The target is an ABM domain-containing protein.

Target sequence: MVIVVGVARVRPGCLGDVEDAARRMAVATRSDPGCHLYRFAADLEDPETIVSVEMWADRAALDSHLAHAHTTEFLAQVTSLVEGTPEMTFHDTLPVDLR

Starting minibinder sequence: MKTIERILEELEQGELNLIDILFSLFSYAEDLGLTEEEKKKLYKKFAKLFNEEVEKVKKEKGIKNLSDRKAIREIRKKVAKEIFELAEEVAKSK

This is the structural model for those sequences.
Amino acid sequence: MVIVVGVARVRPGCLGDVEDAARRMAVATRSDPGCHLYRFAADLEDPETIVSVEMWADRAALDSHLAHAHTTEFLAQVTSLVEGTPEMTFHDTLPVDLR
Amino acid sequence: MKTIERILEELEQGELNLIDILFSLFSYAEDLGLTEEEKKKLYKKFAKLFNEEVEKVKKEKGIKNLSDRKAIREIRKKVAKEIFELAEEVAKSK
Repeated sequence: MVIVVGVARVRPGCLGDVEDAARRMAVATRSDPGCHLYRFAADLEDPETIVSVEMWADRAALDSHLAHAHTTEFLAQVTSLVEGTPEMTFHDTLPVDLR
Repeated sequence: MKTIERILEELEQGELNLIDILFSLFSYAEDLGLTEEEKKKLYKKFAKLFNEEVEKVKKEKGIKNLSDRKAIREIRKKVAKEIFELAEEVAKSK
């Protein structure tokens, strides 16, 4: 399983446009093969900061998603609306049952 | 200001990550003095060309989904180069 965590601060005045694009992106992405989770959230300590959490069945599912049209179109829409480069981290993981 | 060749070399060191490409294009277009509308058109063109190349490879290989990292990286490199060059042409046409 691959977990992806993203953090980006939105430029002043751009939050509505980014939220609208992110909402559409999340809906579209959940139909991508191997998508287990795709969510955007606002940071409670800074509402201009958006956090994303993604879970993919394997690396091939993530690579296919990163080649999908809605992914490149989303990134093309929001690149000028965020401050700096988003922080993105990728984690190859195994589930742990700590009951 | 870095040359396109140097930018592409640096992007290859970062595995031609899609986010790095788009933000490098943003920075390069800023340095060229392009307007926000011109930059948006370049991003849209990048997405269009990338998606067209992905569809070509899917058709050539007879596959429904492209997950080959090497093929994806080669498409990204090709399209990134084309769009960086287009950014220069836009700046020269002013």

Every structure and binding outcome described here is computed rather than measured.

With Phe50Tyr in the starting binder, the interface is predicted to become weaker. Both rings, on helix 3, rest against target Ala67 and Thr72, although binder Ala47 loses its contact with target Glu73. The added hydroxyl may be unwelcome in a spot that suits a nonpolar side chain. The starting design remains the running best.

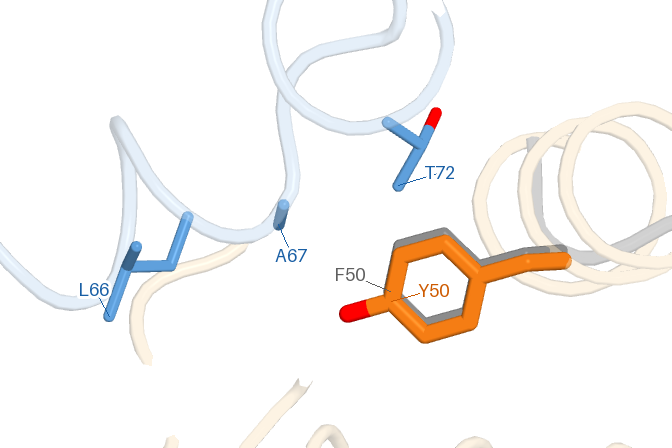
Phe50Tyr beside target Leu66, Ala67 and Thr72, with the old side chain gray, the new one orange and target residues blue. Dashes in these pictures mark polar contacts in a single prediction; the discussion ignores those that don't recur across predictions.

The next candidate carries Leu22Ile and Val54Phe, and it is predicted to bind far more weakly than the running best. Binder Leu22, on helix 2, lies against target Leu75 and Thr79, while Val54, on helix 3, only grazes target Ala67. The variant has no reliable placement on the target. Branching near the backbone at 22 or extra bulk at 54 could spoil the fit, but the effects cannot be separated.

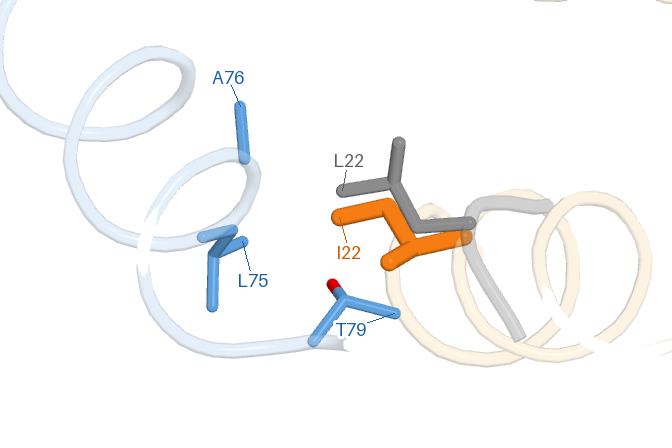
Leu22Ile laid onto the earlier design's pose, with target Leu75, Ala76 and Thr79.

When Leu22Val and Arg69Asn are introduced into the running best, predicted binding declines sharply. Binder Arg69, on helix 4, touches target Asp63 and the like-charged Arg59. Removing that repulsion might seem helpful, but asparagine also gives up any attraction to the aspartate, and valine shortens the side chain facing target Leu75. No convincing complex emerges to show which matters.

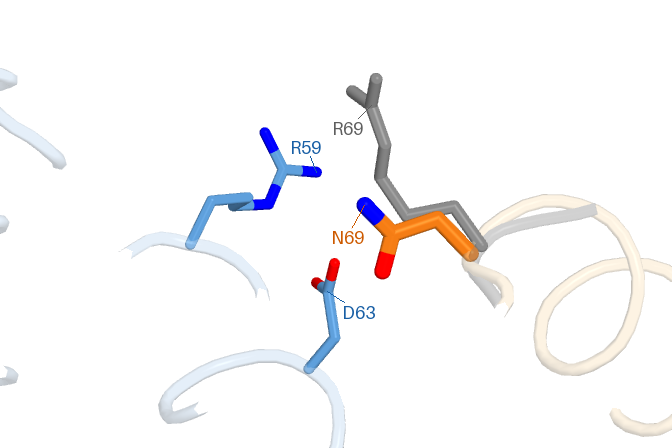
Arg69Asn laid onto the earlier design's pose, with target Arg59 and Asp63.

After Phe23Ile and Ser67Phe, the modelled interface is much less stable. Binder Phe23, on helix 2, spreads across target Thr79, Val82, Gly84, Thr85 and Pro86, and the binder's loop residue Ser67 meets target Ala60. The variant's binding mode is uncertain. Losing the broad ring is a reasonable suspect, though the new bulk in the loop may contribute.

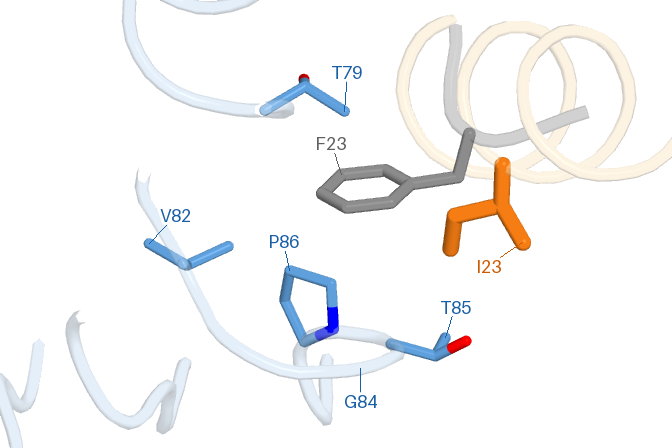
Phe23Ile with target Thr79, Val82, Gly84, Thr85 and Pro86.

Under Ile19Arg and Phe23Trp, the interface is expected to weaken. Binder Ile19, on helix 2, sits on a hydrophobic patch of target Leu75, Pro86 and Met88. Arginine brings a charge there and loses the proline, while tryptophan keeps only target Gly84 from the old ring's footprint. Elsewhere, binder Phe46 reaches target Thr72, but other contacts with target Thr72 and Thr79 disappear, suggesting that the larger side chains shift the binder.

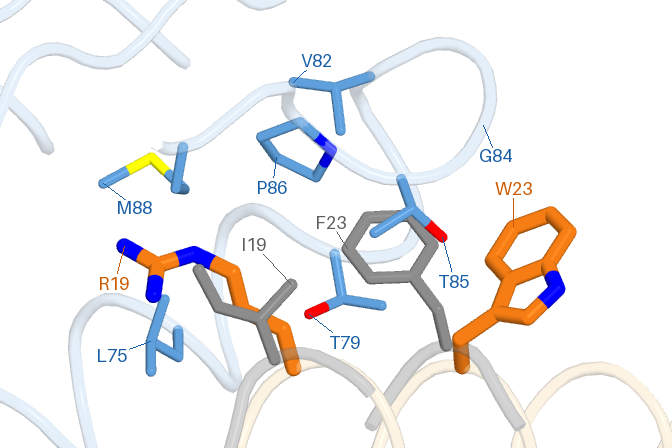
Ile19Arg and Phe23Trp with target Leu75, Thr79, Gly84, Pro86 and Met88.

The candidate with Leu18Gln is predicted to bind far more strongly than the running best. On helix 2, leucine leans on target Thr72 and Leu75, whereas glutamine hydrogen-bonds to the backbone of target Leu66. Binder Tyr43 and Phe46 pick up target Ser80 and Thr72, respectively, while a few other contacts are lost. Satisfying a backbone polar group probably outweighs those losses. Leu18Gln is carried forward.

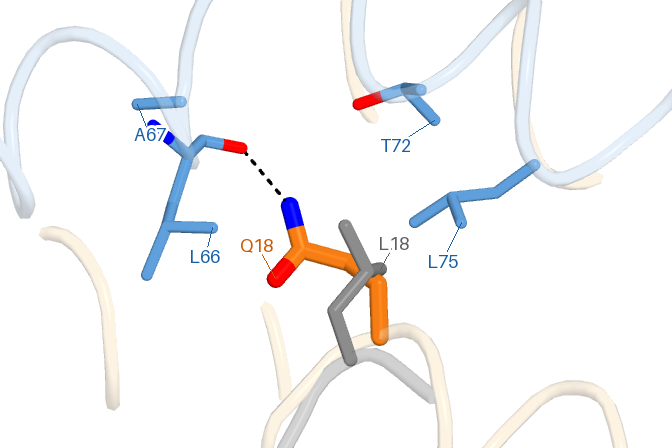
Leu18Gln with target Leu66, Ala67, Thr72 and Leu75.

When Glu15Gly and Ala47Leu enter this new running best, computed binding falls steeply. The binder's loop residue Glu15 forms a salt bridge with target Arg59, and Ala47, on helix 3, sits against target Thr72. Glycine cannot make that bridge, and leucine may crowd the closely spaced helices. Either could explain why the variant finds no dependable binding position.

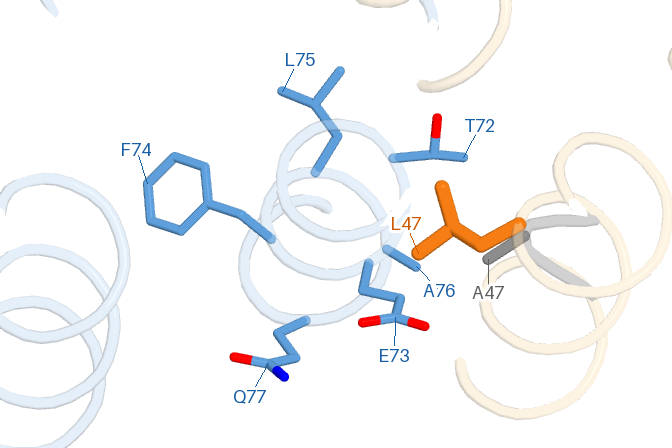
Ala47Leu laid onto the earlier design's pose, with target Thr72, Glu73 and Ala76.

The predicted interface after Glu36Asp and Leu66Phe is much less stable. Binder Glu36, on helix 3, only brushes target Ser80, and aspartate has no lasting contact. At binder loop position 66, both leucine and phenylalanine merely skim target Asp63, Ser64 and Ala67. These contacts do not explain so large a drop.

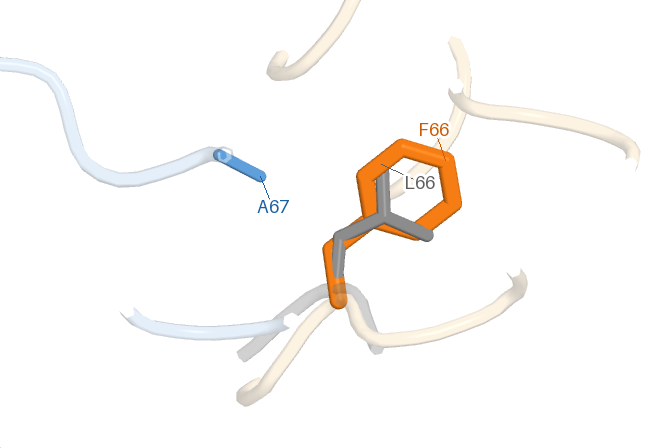
Binder Leu66Phe with target Ala67.

With Phe46Leu and Leu66Ile, the interface is predicted to become far weaker. Binder Phe46, on helix 3, rests on target Thr72, while binder Leu66 is at the fringe of the interface. The variant cannot be placed with confidence. The smaller residue at 46 may leave a gap, or the binder's loop may depend on leucine for its shape.

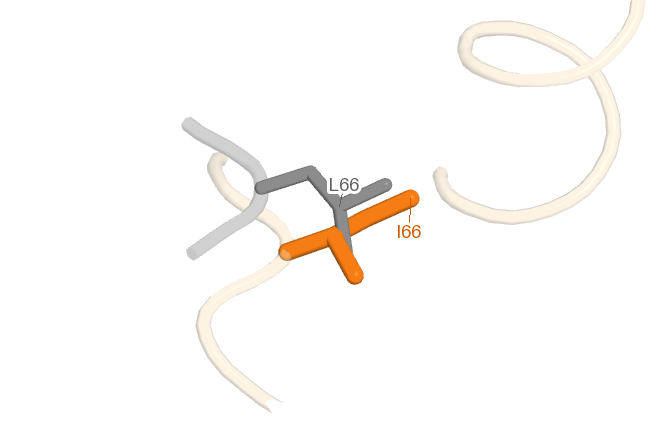
Binder Leu66Ile laid onto the earlier design's pose, with no target residue close enough to be drawn.

The candidate combining Phe23Tyr and Arg76Glu is expected to bind more weakly than the running best. Tyrosine covers the same target residues as phenylalanine. Binder Arg76, on helix 4, has only a glancing contact with target Leu66, which glutamate does not keep. Binder Gln18 and Asn51 even gain contacts with target Thr72, so the contacts offer no clear explanation. The hydroxyl or the charge reversal could carry a cost.

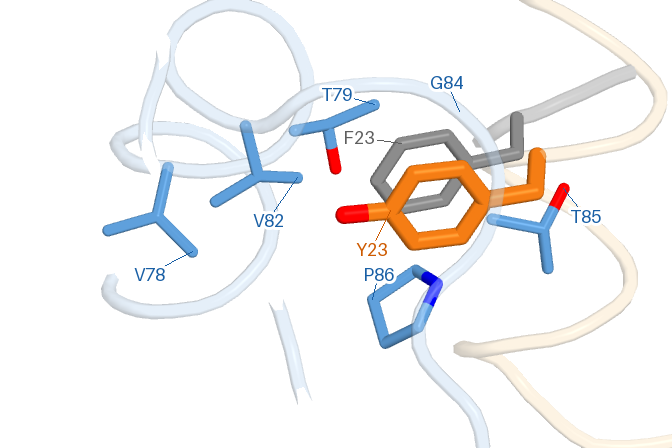
Phe23Tyr with target Thr79, Val82, Gly84, Thr85 and Pro86.

When Ala47Leu and Ser67Trp are introduced, predicted binding declines greatly. Both replace small residues that touch the target: binder Ala47 at target Thr72, and binder Ser67 at target Ala60 and Ser64. No trustworthy bound arrangement results. Ala47Leu has now appeared in two severe losses, which suggests crowding, although neither candidate isolates it.

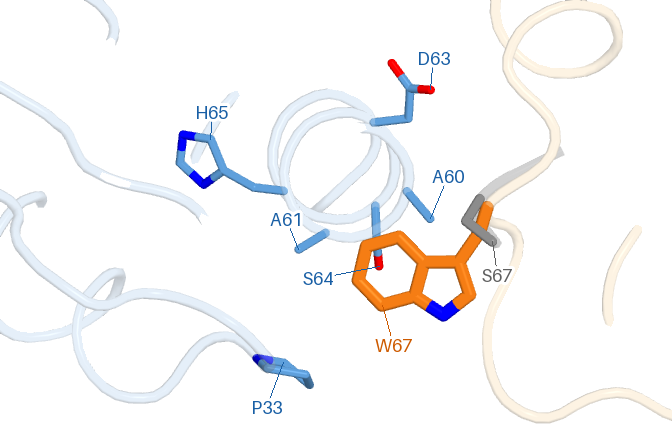
Ser67Trp laid onto the earlier design's pose, with target Pro33, Ala60, Asp63 and Ser64.

After Phe26Arg and Asn65Glu, the modelled interface is much more stable. On helix 2, Phe26 hardly reaches target Arg11 and Thr79, but arginine lies along Thr79 and hydrogen-bonds to the backbone of target Thr79, Val82 and Gly84. Its guanidinium group is well suited to carbonyls exposed where a helix ends.

In the binder's loop, Glu65 turns asparagine's faint contacts into packing against target Pro33 and hydrogen bonds with target Ser64 and His68. Binder Val54 also settles against target Ala67. Both substitutions may contribute, and both are carried forward.

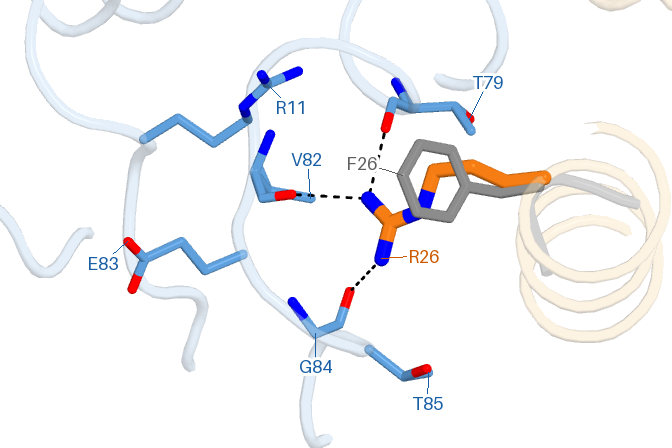
Phe26Arg with target Arg11, Thr79, Val82 and Gly84.

Under Ala47Asn, the interface is predicted to weaken. Alanine touches target Thr72 and Glu73. Asparagine keeps both, reaches target Ala76, and hydrogen-bonds to Thr72 and the Glu73 backbone. However, binder Gln18 loses the hydrogen bond it makes to target Thr72 in the running best. The new bonds may not repay that loss and the cost of burying a larger, polar group.

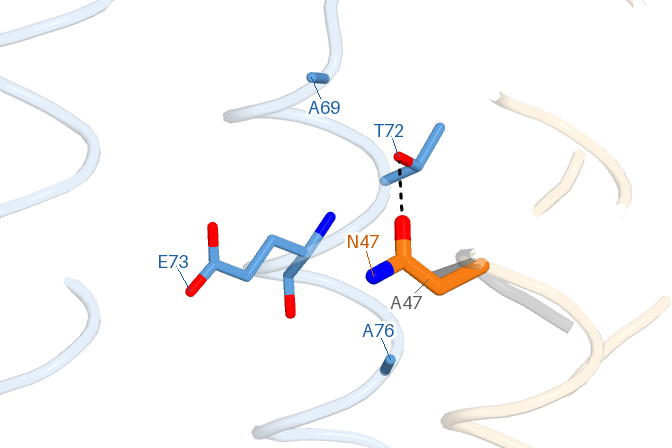
Ala47Asn with target Ala69, Thr72, Glu73 and Ala76.

The Phe50Met candidate is predicted to bind about as strongly as the running best. Methionine retains target Thr72, and binder Gln18 gains packing there, while binder positions 50 and 54 both lose target Ala67. Taken with the tyrosine result, this suggests that nonpolar character matters more here than an aromatic ring. Phe50 stays.

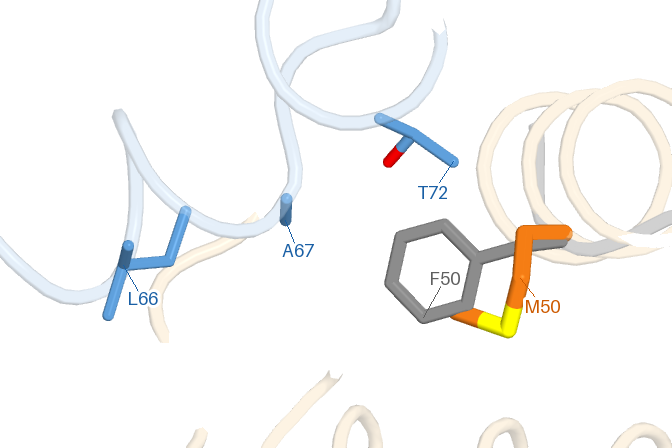
Phe50Met with target Leu66, Ala67 and Thr72.

When Arg26Asn goes into the running best, computed binding declines. Arginine's hydrogen bonds to the backbone of target Thr79, Val82 and Gly84 vanish, and asparagine finds no consistent partner. New packing by binder Gln18 and Leu22 does not make up the difference. This single substitution supports a role for Arg26 itself: asparagine can also donate hydrogen bonds, but it is uncharged and probably too short.

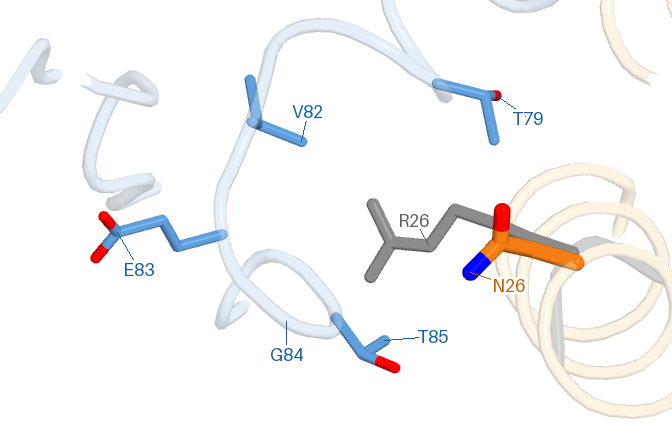
Arg26Asn with target Thr79, Val82 and Gly84.

The modelled interface after Glu36Asp and Ser67His is plausibly as stable as before, and neither substitution is kept. Aspartate loses the salt bridge that binder Glu36 now makes with target Arg11, while histidine meets target Ala60 and Ser64 just as serine does. The bridge seems dispensable. That casts suspicion on Leu66Phe in the earlier pairing with Glu36Asp, though the surrounding design has since changed.

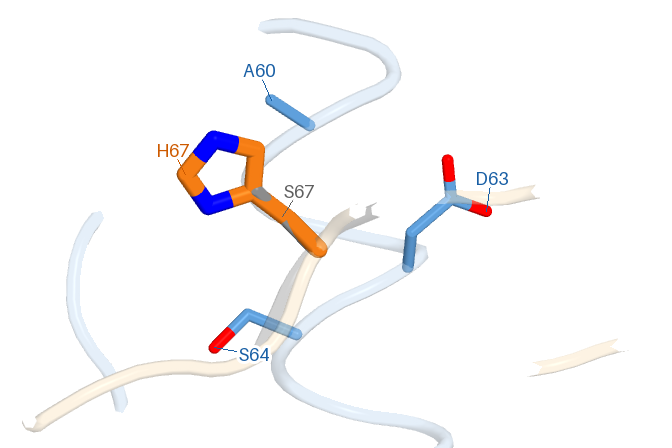
Ser67His with target Ala60, Asp63 and Ser64.

With Tyr43His and Asn51Ile, both on helix 3, the interface is expected to become weaker. Tyrosine spans target Ala76, Thr79 and Ser80, and the smaller histidine misses Ser80. Isoleucine stays against target Ala69 and Glu73 but cannot reproduce asparagine's hydrogen bonds to the Ala69 backbone and to Glu73. Binder Ala47 also loses target Glu73. Reduced coverage and lost hydrogen bonds could each play a part.

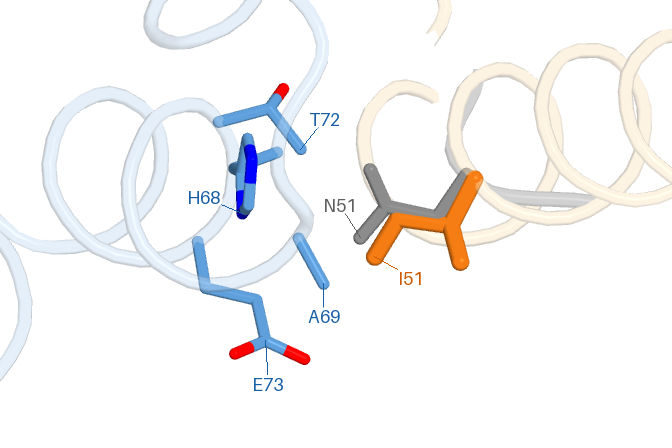
Asn51Ile with target His68, Ala69, Thr72 and Glu73.

The candidate with Asn17Leu and Ile72Leu is predicted to bind more strongly than the running best. The binder's loop residue Asn17 has no stable target partner, whereas leucine reaches target Phe90 on a strand. On helix 4, Leu72 keeps isoleucine's contact with target Asp63 but lets go of target Ala67, as does binder Phe50. Binder Gln18 and Leu22 gain packing against target Thr72 and Ala76, respectively. The added hydrophobic contact is an appealing explanation, but neither substitution is tested alone. Both are carried forward.

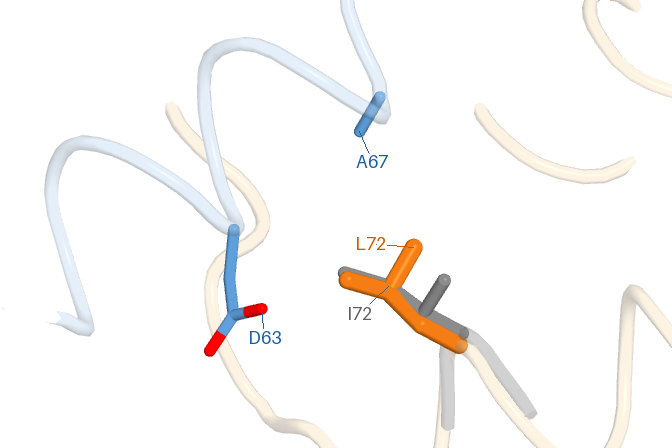
Ile72Leu with target Asp63 and Ala67.

When Glu15Gln and Ser67Gln are introduced, predicted binding holds steady. Binder Glu15 by now only grazes target Arg59, and glutamine instead touches target Phe90. Binder Gln67 keeps serine's contacts with target Ala60 and Ser64. Elsewhere, binder Leu72 regains target Ala67, but binder Phe23 loses target Gly84 and binder Glu65 loses its hydrogen bond to target Ser64. The gains and losses appear to cancel, and the running best is unchanged.

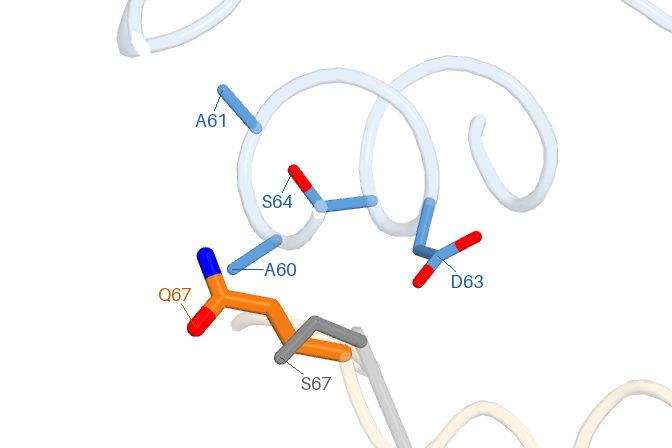
Ser67Gln with target Ala60, Ala61, Asp63 and Ser64.

The best design overall carries Asn17Leu, Leu18Gln, Phe26Arg, Asn65Glu and Ile72Leu. Its interface is modelled with confidence, and it is predicted to bind far better than the start.

Final sequence: MKTIERILEELEQGELLQIDILFSLRSYAEDLGLTEEEKKKLYKKFAKLFNEEVEKVKKEKGIKELSDRKALREIRKKVAKEIFELAEEVAKSK

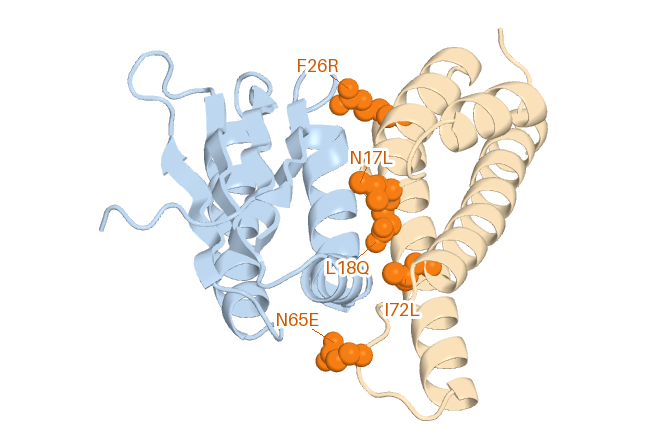
The whole final complex, with the target pale blue, the binder pale orange and the side chains that differ from the start as orange spheres.

Against this target, the predictions favor nonpolar packing along the target helix from Thr72 to Ser80, flanked by polar side chains that reach exposed backbone. The clearest evidence is for binder Gln18, which bonds to the backbone of target Leu66, and binder Arg26, which bonds to the backbone of target Thr79, Val82 and Gly84. Binder position 47 does best as a small alanine, and position 50 as a nonpolar phenylalanine or methionine.

Paired substitutions give less certain support to the rest. On the binder, they favor aliphatic side chains at 17, 19 and 22, facing target Phe90, Met88 and Leu75, along with phenylalanine at 23 and 46 and tyrosine at 43. They also favor hydrogen bonds from binder Asn51 to the backbone of target Ala69, and from binder Glu65 to target Ser64 and His68. Binder position 67 appears to tolerate several polar residues.

The predictions argue against enlarging binder position 47, shortening Arg26 or adding a hydroxyl at 50, and they suggest caution in replacing binder Leu22, Phe23 or Leu66. An added hydrogen bond is not automatically a predicted gain: it seems to pay when the side chain also fits the space available.